The target is a Roadblock/LAMTOR2 domain-containing protein from Bacteria candidate phyla.

Target sequence: MSAEPVPPGQPVAGTAPLAAASRSSRAREFRRILAEMLRIDRVRGGLVVAADGLVITSSVPRNIAIEPLAALTATLGRELEAGGDRLKRSTFHTALFSADDGTLFLGACPVGFVVVLGDREVNVGLVQWALRKALATLEGTWGARDQVPATPEEM

Starting binder sequence: MEEEYQVNFTLPKDITEEEALEKVSKKYSPEMTKFILKIYYIVIIVFEKIFPFNKVYLSITYTKKN

This is the structural model for those sequences.
């Protein structure tokens, strides 16, 4: 019984749209960063949202309705940015909001906001440090490129 | 090290608007008070989607852009 070799010379497929590939690459990068944050002990979930409330990627407990949370956290992020511009002439960077049973972390990134949920016993300092490092990586990756590919459709 | 501005405050969940205004205005200017309360009420709505709570602590960090 002989194995038949694969024929060479397959036709070249057409090119995928550049804008779609760029959006997929950014989504994968955000998913990787969120997964990294989720490895931190006592982190319960996370979300990356665009400024208009569009969910870019998410990993939250199944009892949490993602779309309302995304809309509300995007609104929160936009208000935080507006306050910095208006009141302090500063750029919003990160915030944390703690309650009895947990902490919500919020950070600004080029496309919107990163949201991380920690439980009551989460190491708040560790999560905030990790979030700031992740945001700096994103700014370094995208901020170092003045030549943004063709007009982004995601904005 | 970056220059950071922090807004820090704790408010109970069931505080009335009048009581919240009085508490925040003792520490912050009128413009900052309006901002803090706007943020606080959005956070209350967000937390109602996530877990039960009795109070909220806020810590908001701004950095100066070069």
């Amino acid at each position: 019984m002989s194995a038949e070799p694969v024929p060479p010379g397959q036709p070249v497929a057409g090119t995928a749209p550049l804008a779609a590939a760029s959006r997929s690459s950014r989504a994968r990068e955000f998913r990787r960063i969120l997964a990294e944050m989720l490895r931190i002990d006592r982190v319960r979930g996370g979300l990356v949202v665009a400024a208009d409330g569009l969910v870019i990627t998410s990993s939250v407990p199944r009892n949490i309705a993602i779309e309302p949370l995304a809309a509300l956290t995007a609104t929160l992020g936009r208000e935080l940015e507006a306050g910095g511009d208006r009141l302090k002439r500063s750029t919003f960077h990160t915030a944390l909001f703690s309650a009895d049973d947990g902490t919500l972390f919020l950070g600004a990134c080029p496309v919107g906001f990163v949201v991380v949920l920690g439980d009551r016993e989460v190491n708040v300092g560790l999560v905030q440090w990790a979030l700031r490092k992740a945001l700096a990586t994103l700014e370094g990756t995208w901020g170092a490129r003045d030549q943004v590919p063709a007009t982004p459709e995601e904005m | 090290m970056e220059e950071e501005y922090q807004v820090n405050f704790t408010l109970p969940k069931d505080i009335t608007e009048e009581e919240a205004l009085e508490k925040v205005s003792k520490k912050y200017s009128p413009e900052m008070t309006k901002f803090i309360l706007k943020i606080y009420y959005i956070v209350i709505i967000v937390f109602e989607k996530i877990f039960p709570f009795n109070k909220v602590y806020l810590s908001i960090t701004y950095t100066k852009k070069n």

Binding has not been measured; every structure and outcome here is a computed prediction.

## Design 1: I50Y/L58I

The I50Y/L58I variant is predicted to bind about as tightly as the starting binder, which remains the running best. In the binder's second helix, Ile50 touches target Leu69 and Leu117. Tyr50 trades Leu117 for Ile64 and hydrogen bonds to the target backbone at Ala65 and Leu69. In the binder's second strand, either side chain at position 58 rests on target Phe97. The gains and losses may simply cancel.

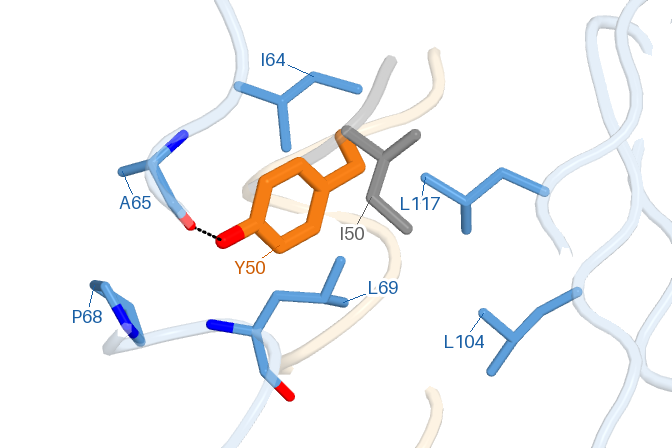
I50Y, with the old side chain in gray, the new one in orange, and target residues including Ile64, Ala65, Leu69 and Leu117 in blue. Each close-up shows one of several predicted models, with close polar atoms joined by dashes; the text counts only contacts that most of the models share.

## Design 2: I39M/V43F/S59L/I60L

Where I39M/V43F/S59L/I60L is made, predicted affinity falls steeply. Binder helix positions 39 and 43 both lose target Leu76, and 39 also loses Phe97. On the binder strand, Ile60 reaches target Leu80, Phe92, Ala95 and Phe97, whereas Leu60 misses both aromatic rings. Binder Leu59 keeps the backbone pairing with target Leu96. All the new side chains are hydrophobic, which suggests that this core depends on shape as well as nonpolar character.

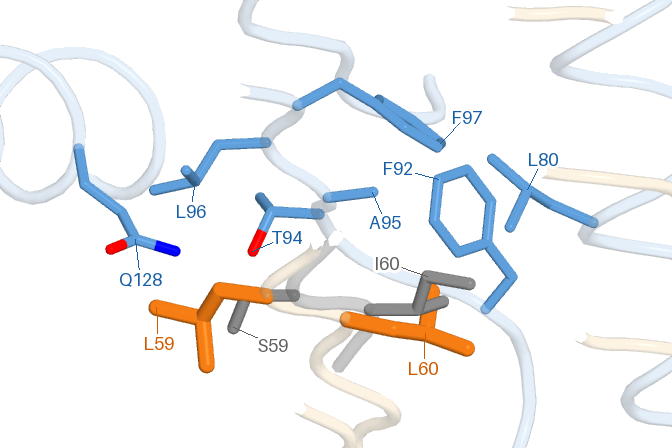
I60L and S59L beside target Leu80, Phe92, Ala95, Leu96 and Phe97.

## Design 3: I42V/I60K

I42V/I60K makes the binder bind far worse in the prediction. In the helix, the shorter Val42 keeps target Leu76 but lets go of Glu79. Binder Lys60 holds none of the isoleucine's hydrophobic contacts, and the binder shifts, with the loop after its helix losing target Ala99. The cost of putting a charge in a nonpolar site is a plausible cause, though neither change is tested alone.

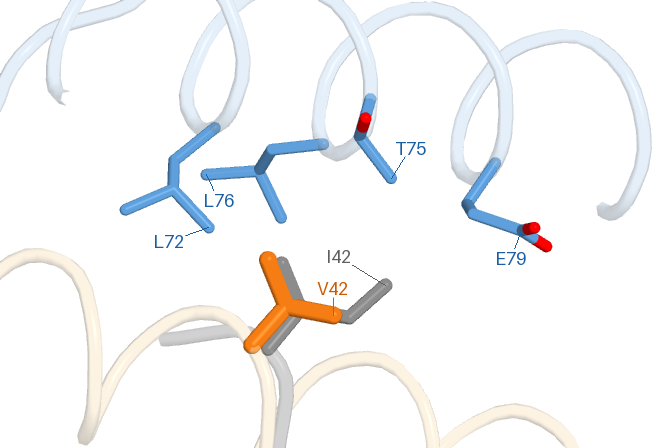
I42V beside target Leu72, Thr75, Leu76 and Glu79.

## Design 4: F35N/K38H/I42L/Y57I

The modelled complex with the F35N/K38H/I42L/Y57I variant is less tight than that of the running best. In the binder helix, Phe35 covers target Leu80, Gly83 and Leu87, while the small, polar Asn35 only grazes the surface. His38 loses the lysine's salt bridge to target Glu79, and Leu42 adds target Thr75. On the binder strand, Ile57 stays paired with target Ser98 but gives up Leu96. Any of these losses could contribute.

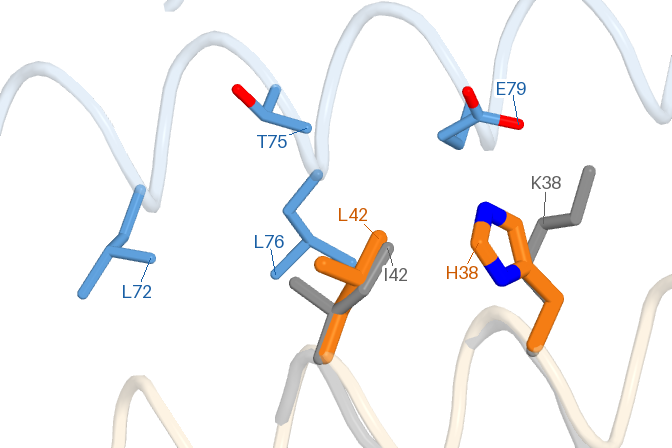
I42L and K38H beside target Thr75, Leu76 and Glu79.

## Design 5: M32I/I60R

With M32I/I60R, computed affinity drops sharply. Binder helix position 32 touches target Leu87 as either residue. Binder Arg60, however, leaves the hydrophobic site of Ile60 and merely brushes target Ser98. The binder moves, and its Phe51 and Phe53 lose target Ala99. The resemblance to design 3 suggests that a long, positively charged side chain fits poorly at position 60.

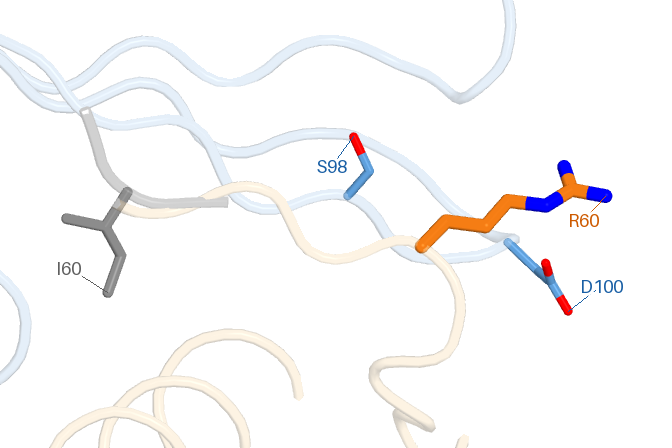
I60R near target Ser98 and Asp100, with the old binder laid onto the new pose.

## Design 6: L58I/T63I

L58I/T63I is predicted to make the binder bind better. Both changes lie in the binder strand that pairs with the target's sheet. Ile63 keeps the threonine's backbone hydrogen bonding to target Thr91 and adds packing against His93, while Ile58 stays on target Phe97. Isoleucine suits strands and offers more nonpolar surface than threonine, which may help. L58I brings no net gain alongside I50Y in design 1, but that does not settle its role here. Both changes carry forward in the new running best.

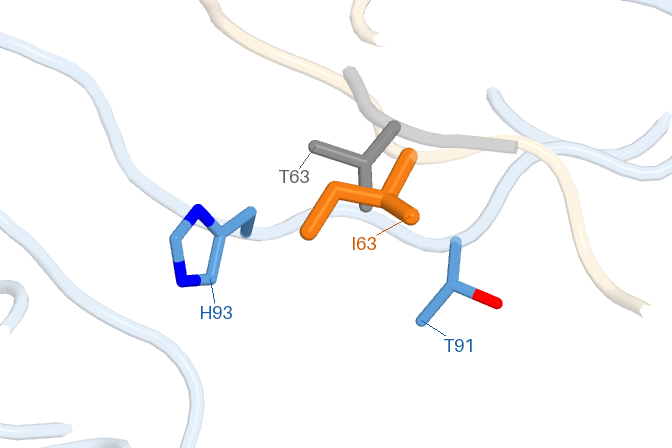
T63I beside target Thr91 and His93.

## Design 7: I42M/V46N/F51D/T61D

The I42M/V46N/F51D/T61D variant is expected to bind far less tightly than the running best. In the binder loop, Phe51 lies against target Asp101 and Gly102, and Asp51 instead brings a like charge up to Asp101. In the helix, Asn46 sets a polar amide against target Leu72, and Met42 adds target Thr75. On the strand, Asp61 gains a hydrogen bond to target Thr94 and a salt bridge to target Arg132. Repulsion and poorer hydrophobic matching may outweigh those gains.

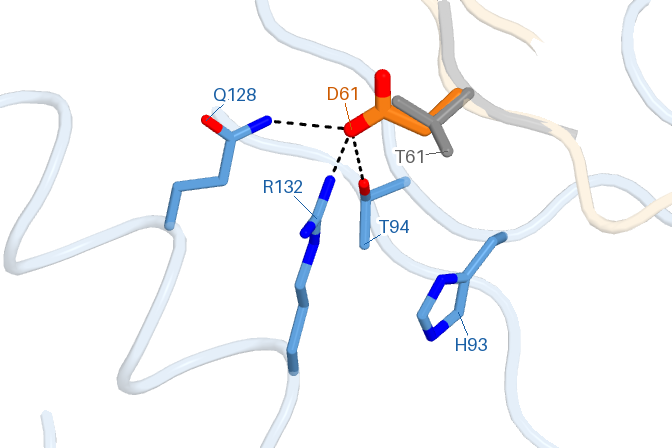
T61D beside target His93, Thr94, Gln128 and Arg132.

## Design 8: E31A/I50S/F51L/S59T

Where E31A/I50S/F51L/S59T is made, predicted affinity declines. Binder Ile50 reaches target Leu69 and Leu117, but Ser50 finds no lasting partner. The binder's Leu51 and Thr59 keep the contacts of the residues they replace, and helix position 31 remains at the fringe. Lost hydrophobic cover at the end of the helix is one possible explanation, though the four effects cannot be separated.

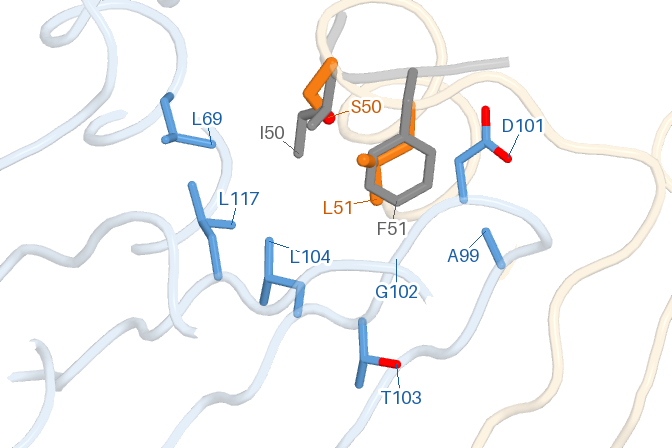
F51L and I50S beside target Leu69, Asp101, Gly102 and Leu117.

## Design 9: I42Y/V46M

I42Y/V46M makes little difference to predicted binding, and the running best stands. In the binder helix, Val46 touches only target Leu72, while Met46 also reaches Leu69, Leu76 and Leu104. Binder Tyr42 exchanges target Glu79 for Thr75, and binder Ile50 loses target Leu69. The larger side chains may partly redistribute packing instead of strengthening it.

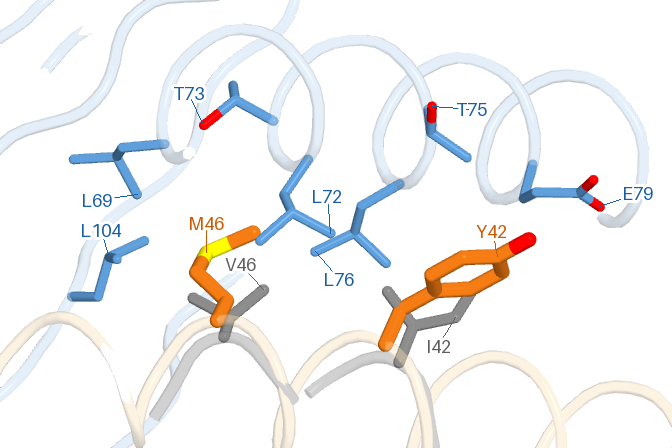
V46M and I42Y beside target Leu69, Leu72, Thr75, Leu76 and Leu104.

## Design 10: I58L/Y62N

The complex with the I58L/Y62N variant is computed to be much weaker than that of the running best. On the binder strand, Tyr62 lies against target Leu80, Gly84, Leu87, Ser90, Thr91 and Phe92, and hydrogen bonds to the Leu80 backbone. Asn62 retains only Ser90. Binder position 58 returns to its original leucine and still touches target Phe97. The reversion may contribute, but the contacts suggest that asparagine is too small to span the target's helix and strand as the ring does.

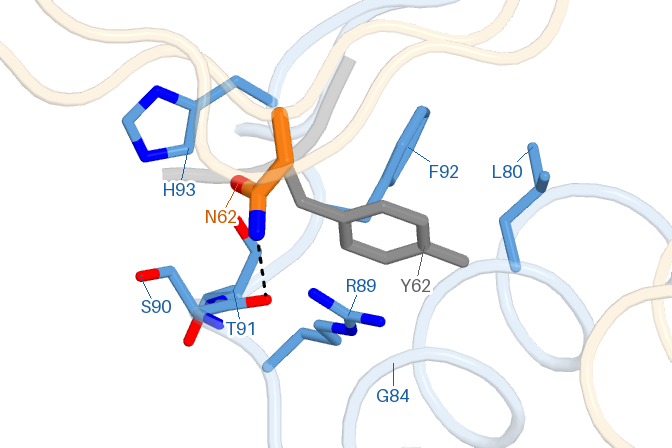
Y62N beside target Leu80, Gly84, Ser90, Thr91 and Phe92.

## Design 11: I39Y/I42M

With I39Y/I42M, modelled affinity falls. In the binder helix, Tyr39 keeps target Glu79 and Leu80 but loses the isoleucine's contact with Leu76, while Met42 adds target Thr75. One turn from position 39, binder Phe35 leaves target Leu80 and picks up Arg86. A bulky ring may crowd this stretch, although the methionine could share responsibility.

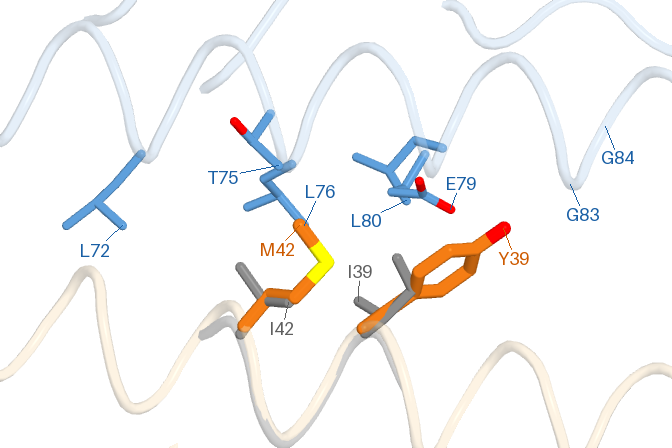
I39Y and I42M beside target Thr75, Leu76, Glu79 and Leu80.

## Design 12: K38H/K64S

K38H/K64S leaves predicted binding about the same and is not carried forward. In the binder helix, His38 replaces the lysine's salt bridge to target Glu79 with a hydrogen bond. Position 64, at the end of the binder strand, hardly meets the target as either residue. The salt bridge therefore seems dispensable, at least when another polar contact takes its place.

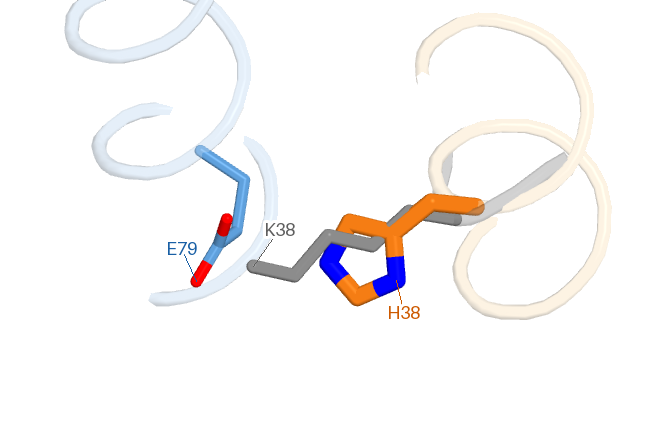
K38H beside target Glu79.

## Design 13: V46I/Y62F

The V46I/Y62F variant is predicted to bind more tightly than the running best. Binder Ile46 keeps valine's branched shape and extends its reach from target Leu72 to Thr73 and Leu76. Binder Phe62 loses the hydrogen bond to target Leu80 and the packing on Leu80 and Leu87, but still covers Gly84, Ser90, Thr91 and Phe92. Read with design 10, this suggests that the ring matters more than its hydroxyl. Either change could supply the gain, and both enter the running best.

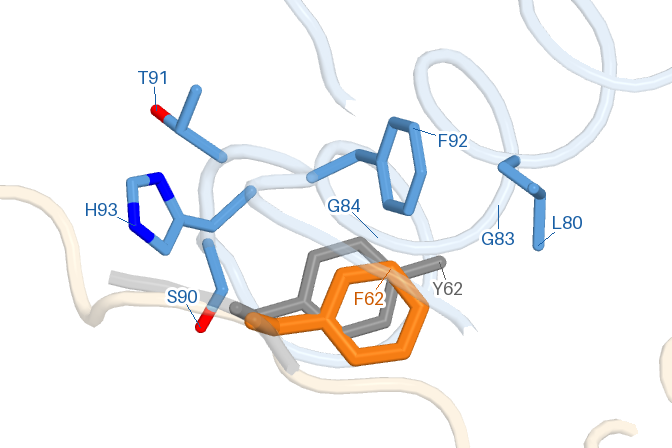
Y62F beside target Leu80, Gly84, Ser90, Thr91 and Phe92.

## Design 14: F51Y/S59E

Where F51Y/S59E is made, expected affinity is roughly preserved, and the running best is unchanged. In the binder loop, Tyr51 hydrogen bonds to the target backbone at Thr103 and Gly118 and gains packing on Arg44 and Thr103. Both it and binder Phe53 lose target Ala99. On the strand, Glu59 pairs with target Leu96 as serine does. The lost packing or the new charge might offset the added bonds.

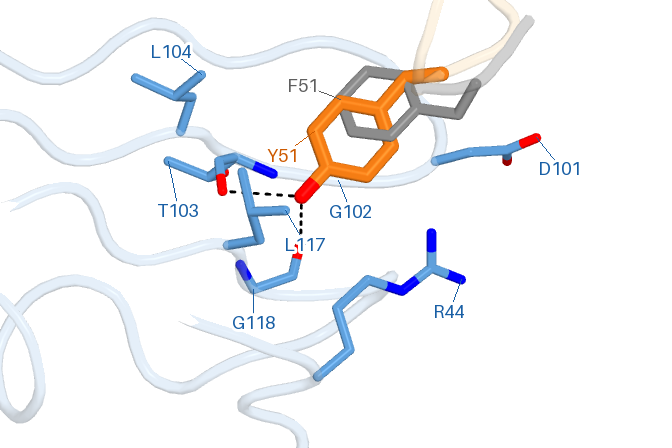
F51Y beside target Arg44, Asp101, Thr103 and Gly118.

## Design 15: F51Y/P52K/N54S/K65H

F51Y/P52K/N54S/K65H makes the binder bind better in the prediction, and all four changes join the running best. Binder Tyr51 again bonds to the target backbone at Thr103 and Gly118, this time keeping Ala99. Binder Pro52 only skims target Asp101, whereas Lys52 forms backbone hydrogen bonds with Asp100 and Asp101. Proline lacks a backbone NH, so replacing it may let the two loops pair.

Binder Ser54 keeps a hydrogen bond to target Asp100 and adds one through its backbone. Beyond the strand, binder His65 gives up a salt bridge to target Asp85 and packing on Arg89 and Ser90, but gains a hydrogen bond to Thr91. No single change can be credited.

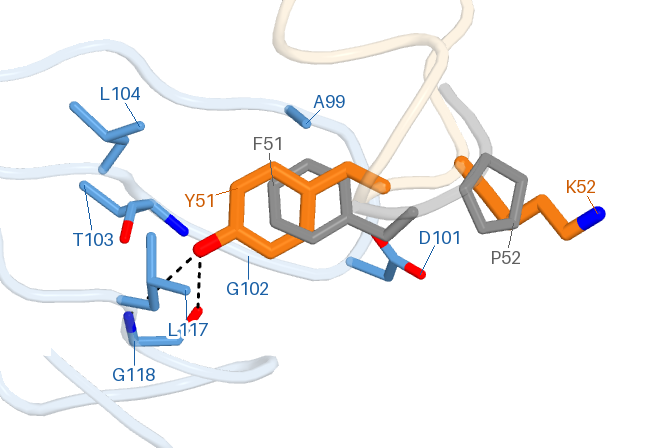
F51Y and P52K beside target Ala99, Asp101, Thr103 and Gly118.

## Design 16: Y5L/F35L

The modelled complex with the Y5L/F35L variant is about as tight as that of the running best, so neither change is kept. Position 5, in the binder's first strand, has little contact before or after. Binder Leu35 keeps target Gly83 but loses the ring's contacts with Leu80 and Leu87. The contacts do not explain why this costs so little.

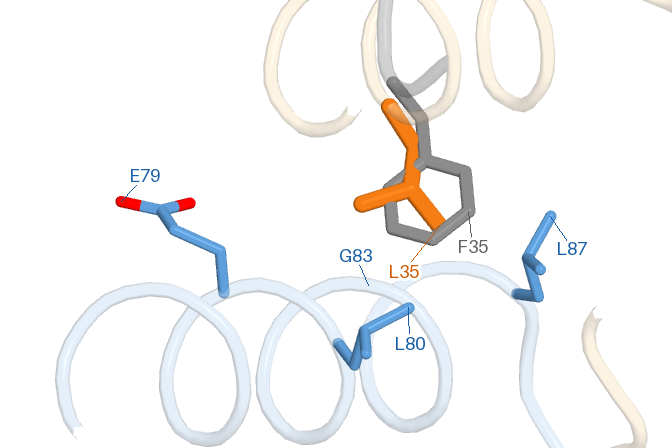
F35L beside target Glu79, Leu80, Gly83 and Leu87.

## Overall best

Design 15 is the overall best and is predicted to bind far better than the starting binder, with a confidently modelled interface. It carries V46I/F51Y/P52K/N54S/L58I/Y62F/T63I/K65H.

Final binder sequence: MEEEYQVNFTLPKDITEEEALEKVSKKYSPEMTKFILKIYYIVIIIFEKIYKFSKVYISITFIKHN

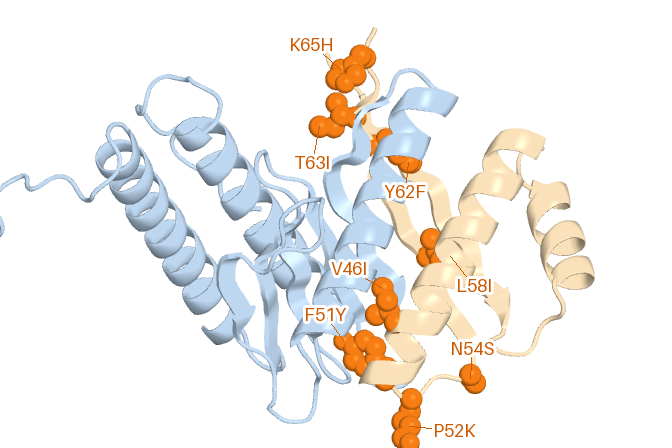
The whole final complex, with the target in pale blue, the binder in pale orange and the side chains that differ from the start as orange spheres.

## What the target wants

The predictions favor a binder that pairs a strand with the target's sheet from Thr91 to Ser98 and lays a hydrophobic helix over target Leu72, Leu76, Leu80 and Phe97. Because the changes come in groups, preferences at single positions are inferences.

On the binder strand, the favored side chains are isoleucine at 60, an aromatic ring at 62, and isoleucines at 58 and 63. On the helix, they are branched aliphatic residues: Ile39, Ile42, Val43, Ile46 and Ile50. Position 35 accepts phenylalanine or leucine, and 38 accepts lysine or histidine opposite target Glu79. In the binder loop, Tyr51, Lys52 and Ser54 are favored as a set, hydrogen bonding to target Asp100, Asp101, Thr103 and Gly118.

The designs predicted to bind worse suggest avoiding a positive charge at binder position 60, a negative charge at 51, bulky rings at 39 and 43, and small polar residues at 35, 46, 50 and 62. Extra contacts alone do not ensure a gain, and the predicted improvements come from designs that keep the core hydrophobic while refining the packing and hydrogen bonds around it.